# Nanobody substitutions against an Actinomycetes YdhG-like protein

The nanobody covers a surface of the YdhG-like domain-containing protein made of strands and loops rich in aromatic side chains. The N-terminal segment and nearby helices border one side, and a charged loop borders the other.

Target sequence: MAEKPPDSVDEYLAAFPAEERAVLEEIRQTIRRAAPTAVESISYGMPTFSVQGHSLLYFAGWKHHVAVYAIPTMSPALEKELVNFRKAKDTLNFPLTRPMPYDLIDRLTRAVIDLRGSTQR

Starting nanobody: EVQLVESGGGLVQAGGSLRLFCAASGFTVSSPPMAWLRQAPGKRREWVADIFFPGFLDYADSVKDRFTISRDNAKNTVSLQMNSLKPEDTAIYFCARATKSLPSYWDRDSEDYQYWGQGTQVTVSS

The predicted pose of the binder on its target:
Amino acid sequence: MAEKPPDSVDEYLAAFPAEERAVLEEIRQTIRRAAPTAVESISYGMPTFSVQGHSLLYFAGWKHHVAVYAIPTMSPALEKELVNFRKAKDTLNFPLTRPMPYDLIDRLTRAVIDLRGSTQR
Amino acid sequence: EVQLVESGGGLVQAGGSLRLFCAASGFTVSSPPMAWLRQAPGKRREWVADIFFPGFLDYADSVKDRFTISRDNAKNTVSLQMNSLKPEDTAIYFCARATKSLPSYWDRDSEDYQYWGQGTQVTVSS
Repeated sequence: MAEKPPDSVDEYLAAFPAEERAVLEEIRQTIRRAAPTAVESISYGMPTFSVQGHSLLYFAGWKHHVAVYAIPTMSPALEKELVNFRKAKDTLNFPLTRPMPYDLIDRLTRAVIDLRGSTQR
Repeated sequence: EVQLVESGGGLVQAGGSLRLFCAASGFTVSSPPMAWLRQAPGKRREWVADIFFPGFLDYADSVKDRFTISRDNAKNTVSLQMNSLKPEDTAIYFCARATKSLPSYWDRDSEDYQYWGQGTQVTVSS
């Protein structure tokens, strides 16, 4: 039987063990602070942030890492910081076995907003 | 009945390329997360790549930039394009369907996959 998607980010996070849930919650708050106009929702069963009806990014908890999706190629300077986390064209994986780089996630989120804004709404 | 059938394996020289195919029946490949795993002689099965939802891909570090997973919804197949092959890539390659339809606390262990193909052998000679 297919698993029902959560109705909210709160419900999604509640399904995780306390340690990972705390990390995911801090990522959520980091993105909220970086994207104050974004609307938080669930798409494809995972936390989604959108601006004016267009997806900005998605994130999901895995057992040993957090994935962030829909992140295009960023500036050369930022890509240097992302090189060890970039796992596919539009996917970043942040290992839970290392300190979570919340500052990088904040700067990444702001950069994605700037990129989306520059593509002529 | 859910079935997965891998094909496209064979013997290839190091530096060469192969394309693997996974034909699915009994379900539509567009909905659940689909993966390729491999098992080298004497080793446990390891995750190689997965695809879930349009455009959401991930790869093991050992194959990143050399392998490409893709999905053909019209043919109900998943493919693995393998370039710049190395002898270390020698293994039986398996197509698998994830147990859960949503990304949620997976480890990409064998227990996270509900259905498996029989595998296709890839042998990379030096």

At the start, the binder's CDR2 lies against target Y44, M46, Y58 and Y69, while CDR3 reaches from target P5 to W62 and K63. Numbering is sequential along each chain and follows no antibody scheme. All structures here are predicted, and the binding outcomes are computed from them rather than measured.

## CDR3 and the target's N-terminal segment

L102Y seems to enhance predicted affinity greatly. Leucine rests on target P5 and G45; tyrosine keeps both, reaches P6 and Y12, and hydrogen bonds to E3. Binder P103 also gains a backbone hydrogen bond to target Y12. A ring with a polar tip plausibly suits these prolines and the nearby carboxylate. Y102 is carried forward.

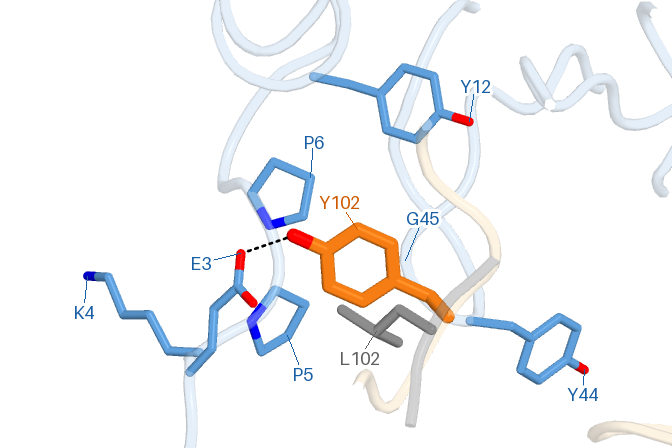
L102Y beside target E3, P5, P6, Y12 and G45, with the old side chain gray, the new one orange and target residues blue. Each close-up shows one of several predicted models, with close polar atoms joined by dashes; only those that persist from model to model count as bonds in the text.

With Y102H and R108D introduced, predicted affinity falls far below that of the best design so far. The variant cannot be placed reliably on the target, so the fate of the tyrosine's contacts, and of the contact between binder R108 and target W62, is unknown.

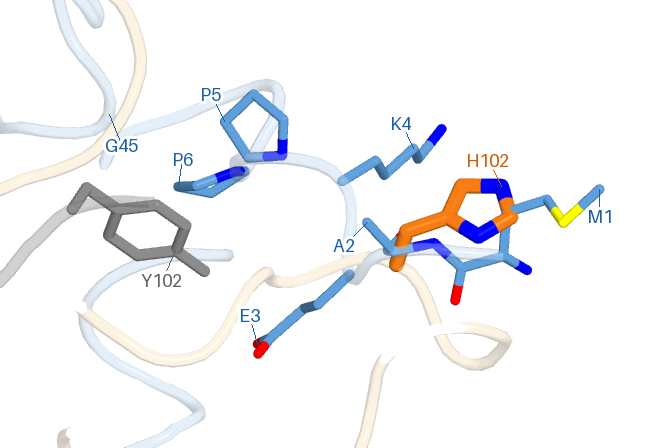
Y102H, laid onto the earlier design's pose, near target E3, P5, P6 and G45.

## CDR2 and CDR3 around the central strands

In silico, D58G with R108S should lower affinity sharply. Glycine gives up the aspartate's hydrogen bond to target N93, and position 108 trades packing on target W62 for a backbone hydrogen bond to K63. Binder W106 loses its own backbone bond to target K63. New contacts elsewhere apparently do not compensate.

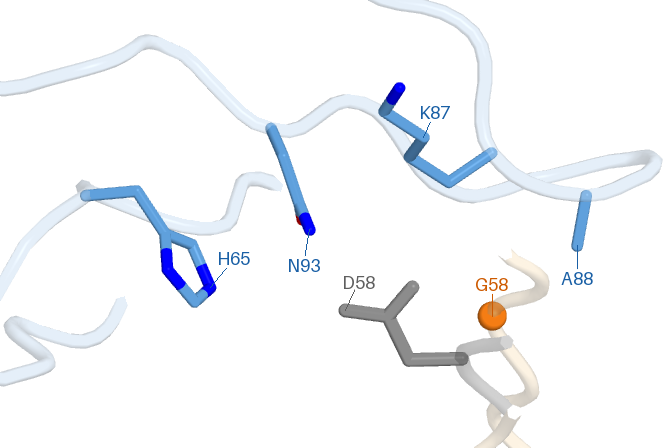
D58G near target H65, K87, A88 and N93.

F56L with S104M seems to diminish modelled affinity greatly. Methionine packs against target Y12, A15 and F16, which serine only grazes. However, binder F56 spans target M46, Y58 and Y69, whereas leucine reaches only Y69. Losing the broad ring is a likely cost, though the pair does not isolate it.

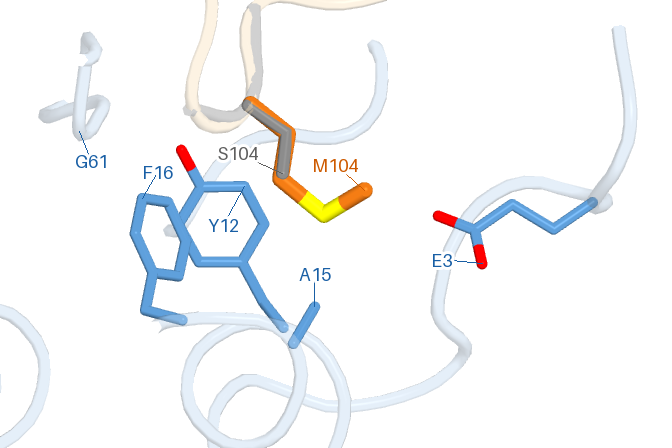
S104M beside target Y12, A15, F16 and G61.

With S104G and W106M introduced, computed affinity falls. Methionine preserves the tryptophan's packing on target W62 and backbone bond to K63, and glycine, like serine, makes only glancing contact. The contacts explain little, although glycine may make CDR3 more flexible.

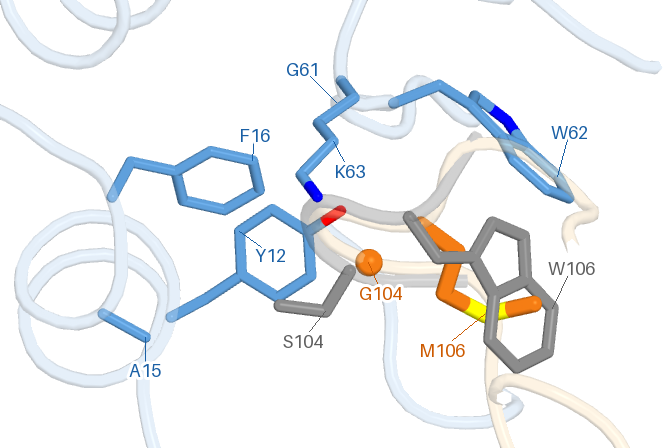
S104G and W106M near target Y12, F16, W62 and K63.

In silico, F52H with Y105F should lower affinity substantially. Binder F105 retains the tyrosine's contacts with target F16, P17, E20, G61 and K63. Position 52 shifts from target M46 and Y69 to W62. Polar histidine may suit that hydrophobic patch poorly, but the missing hydroxyl at 105 could also matter.

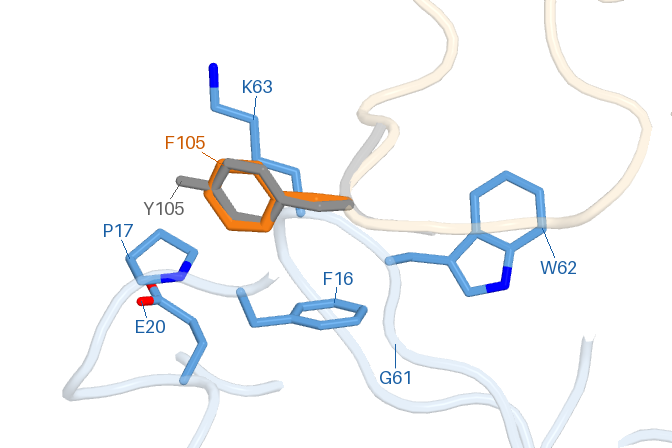
Y105F among target F16, P17, E20, G61 and K63.

F56I with D58Y appears to diminish predicted affinity greatly. Isoleucine keeps target Y69 but loses M46 and Y58. The new tyrosine abandons target N93 for W62, Y69 and T91, and binder L57 loses its backbone bond to target T91. This suggests that CDR2 sits less snugly.

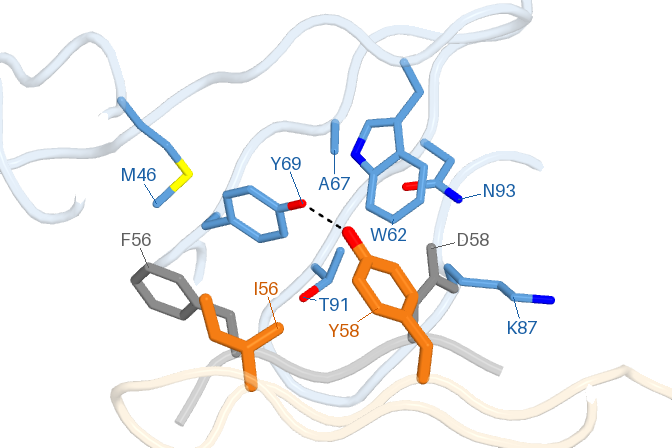
D58Y and F56I near target M46, W62, Y69, T91 and N93.

With F52L and L57T introduced, predicted affinity rises, and both are carried forward. Leucine stays on target Y69, threonine keeps the backbone bond to target T91, and binder F56 now reaches target A70. A smaller hydrophobic residue at 52 may let the loop settle, though either substitution could be responsible.

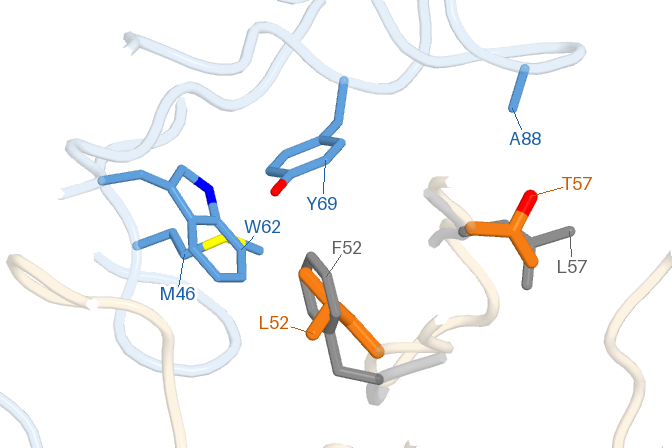
F52L and L57T near target M46, W62, Y69 and A88.

## Around target Y44, W62 and Y69

In silico, P54F with W106Y should lower affinity. Position 54 still rests on target Y44, and position 106 still engages target W62 and K63. Binder D107 loses a salt bridge to target K63, but the direct contacts offer no clear explanation.

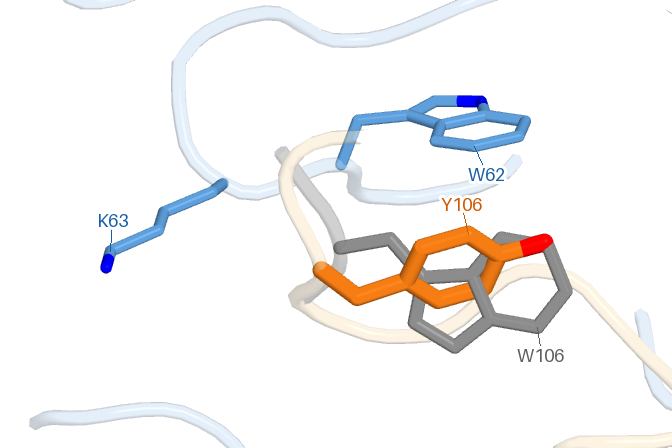
W106Y beside target W62 and K63.

L52I with K100F seems to diminish computed affinity greatly. Isoleucine still meets target Y69, and phenylalanine lies against target E3, which lysine only brushes. Binder D58 loses a salt bridge to target K87. Branching near the backbone at 52 may disturb CDR2, or an uncharged ring may be a poor partner for glutamate.

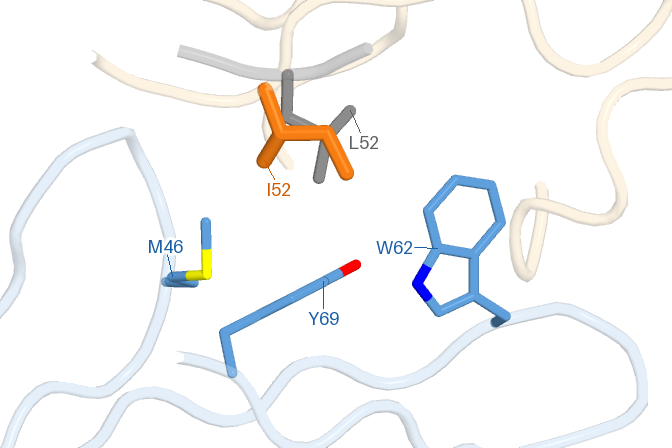
L52I near target M46, W62 and Y69.

With P33I and F53P introduced, modelled affinity rises, making this the best design so far. Isoleucine grazes target W62, where P33 has no steady contact, and P53 keeps the contact with target Y44. The backbone bond to target G61 moves from binder Y105 to S104, and the salt bridge from binder D107 to target K63 is lost. Loop shape may explain the gain better than contacts do. Both substitutions are carried forward.

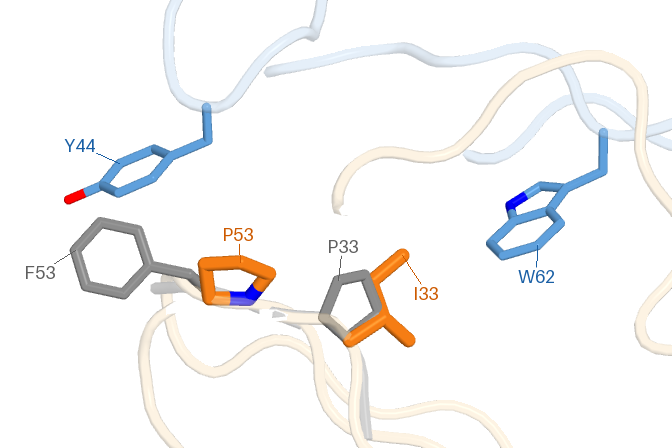
F53P and P33I beside target Y44 and W62.

## CDR3 along target G61 to K63

In silico, S104V with W106M should not appreciably alter affinity. Valine packs against target Y12 and F16, the backbone bond to target G61 returns to binder Y105, and methionine keeps the tryptophan's contacts. Binder D107 regains its salt bridge while K100 loses one to target E3. The changes may balance, and neither substitution is kept.

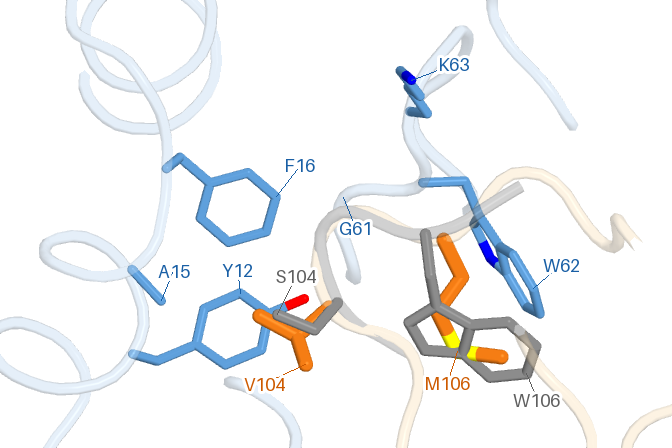
S104V and W106M near target Y12, F16, G61, W62 and K63.

P103N with D107W seems to diminish predicted affinity severely. Proline packs against target M46, A60 and W62 and bonds through its backbone to Y12, whereas asparagine merely skims F16. Position 107 moves from target K63 and H64 to W62. Losing a rigid, nonpolar anchor plausibly unseats CDR3, though the bulky tryptophan may contribute.

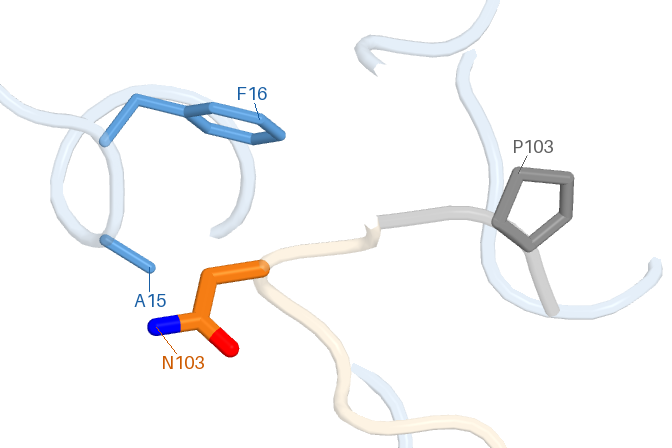
P103N near target A15 and F16, with the old binder laid onto the new pose.

With W106M introduced alone, predicted affinity holds steady, and tryptophan stays. Packing on target W62 and the backbone bond to K63 both persist, so the indole appears dispensable. This points toward S104G as the cost in the earlier pairing, although that design has a different background.

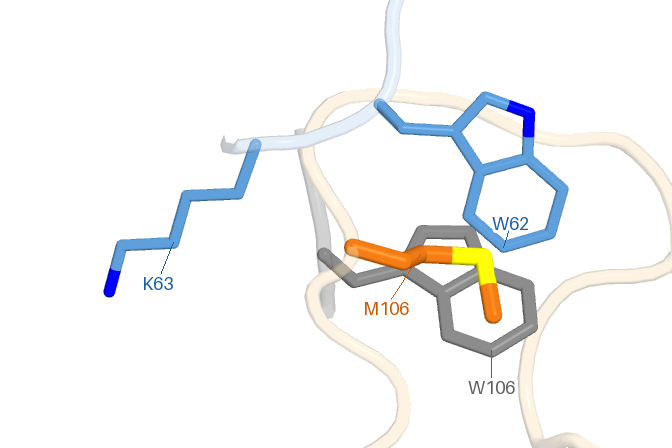
W106M beside target W62 and K63.

## The flanks of the site and target W62

In silico, D58Y with W106Q should lower affinity sharply. Tyrosine still contacts target K87 and hydrogen bonds to N93, and glutamine keeps the contacts with target W62 and K63. Binder Y59 loses its backbone bond to target K87. Removing a negative charge near that lysine, or placing a polar amide on target W62, could explain the drop.

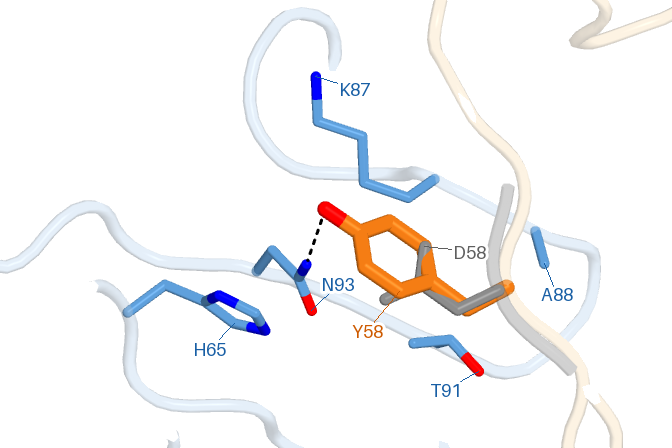
D58Y near target K87, A88, T91 and N93.

I33L seems to leave predicted affinity intact and is not kept. Leucine rests more fully against target W62 than isoleucine does, with no evident benefit.

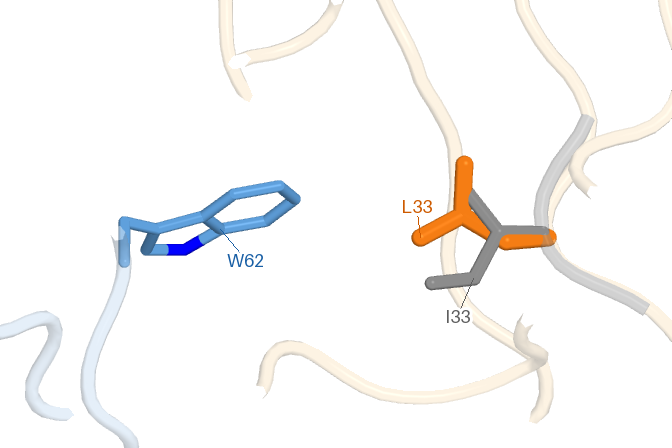
I33L beside target W62.

With Y102N and D107Y introduced, computed affinity falls steeply. Asparagine hydrogen bonds to the backbone of target G45 but no longer reaches E3, P5, P6 or Y12. Position 107 keeps target K63 and loses H64, while binder L52 and P103 both leave target M46. The shorter side chain at 102 is a likely, though not isolated, cause.

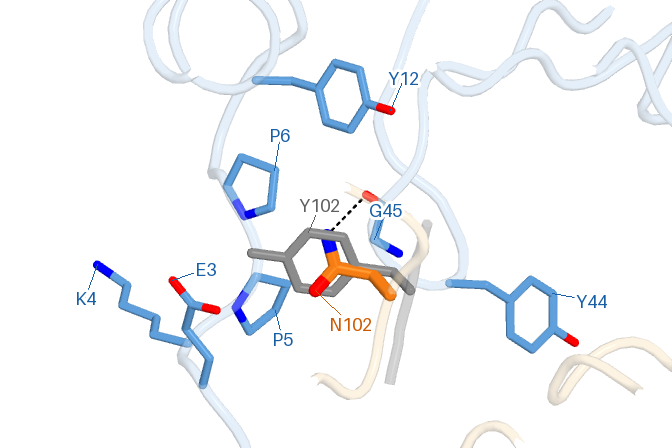
Y102N among target E3, P5, P6, Y12 and G45.

## What the surface favors

The best design overall carries P33I, F52L, F53P, L57T and L102Y. It is predicted to bind far better than the start, and its interface is modelled with confidence.

Final nanobody: EVQLVESGGGLVQAGGSLRLFCAASGFTVSSPIMAWLRQAPGKRREWVADILPPGFTDYADSVKDRFTISRDNAKNTVSLQMNSLKPEDTAIYFCARATKSYPSYWDRDSEDYQYWGQGTQVTVSS

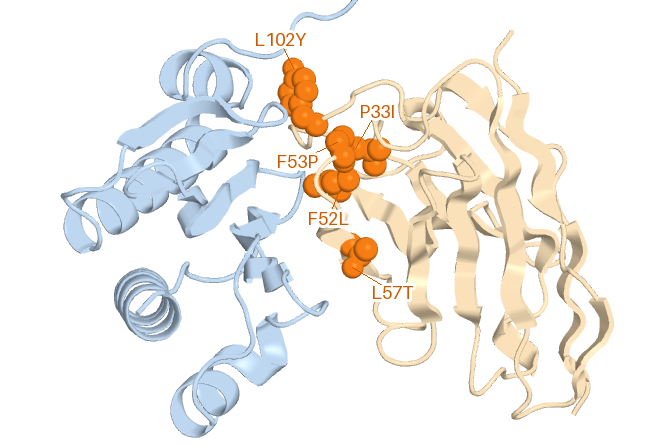
The final complex, with the target pale blue, the binder pale orange and side chains that differ from the start as orange spheres.

In CDR3, the predictions most clearly favor tyrosine at 102, covering target P5, P6 and Y12 and bonding to E3. Paired substitutions suggest keeping P103 against target M46, A60 and W62, and Y105 against target F16 and P17. Position 106 accepts tryptophan or methionine, 104 accepts serine or valine, and 33 in CDR1 accepts isoleucine or leucine.

In CDR2, where all the evidence comes from pairs, the predictions favor leucine at 52 and phenylalanine at 56 over target M46 and Y69, prolines at 53 and 54 against target Y44, and aspartate at 58 between target K87 and N93. Binder T57 holds target T91 through its backbone.

The predictions disfavor designs that shrink 56 or 102, put polar residues at 52 or 103, place glycine at 104, or replace the charged residues at 58, 100, 107 or 108. Each of these warnings rests on paired substitutions, so the individual costs remain uncertain.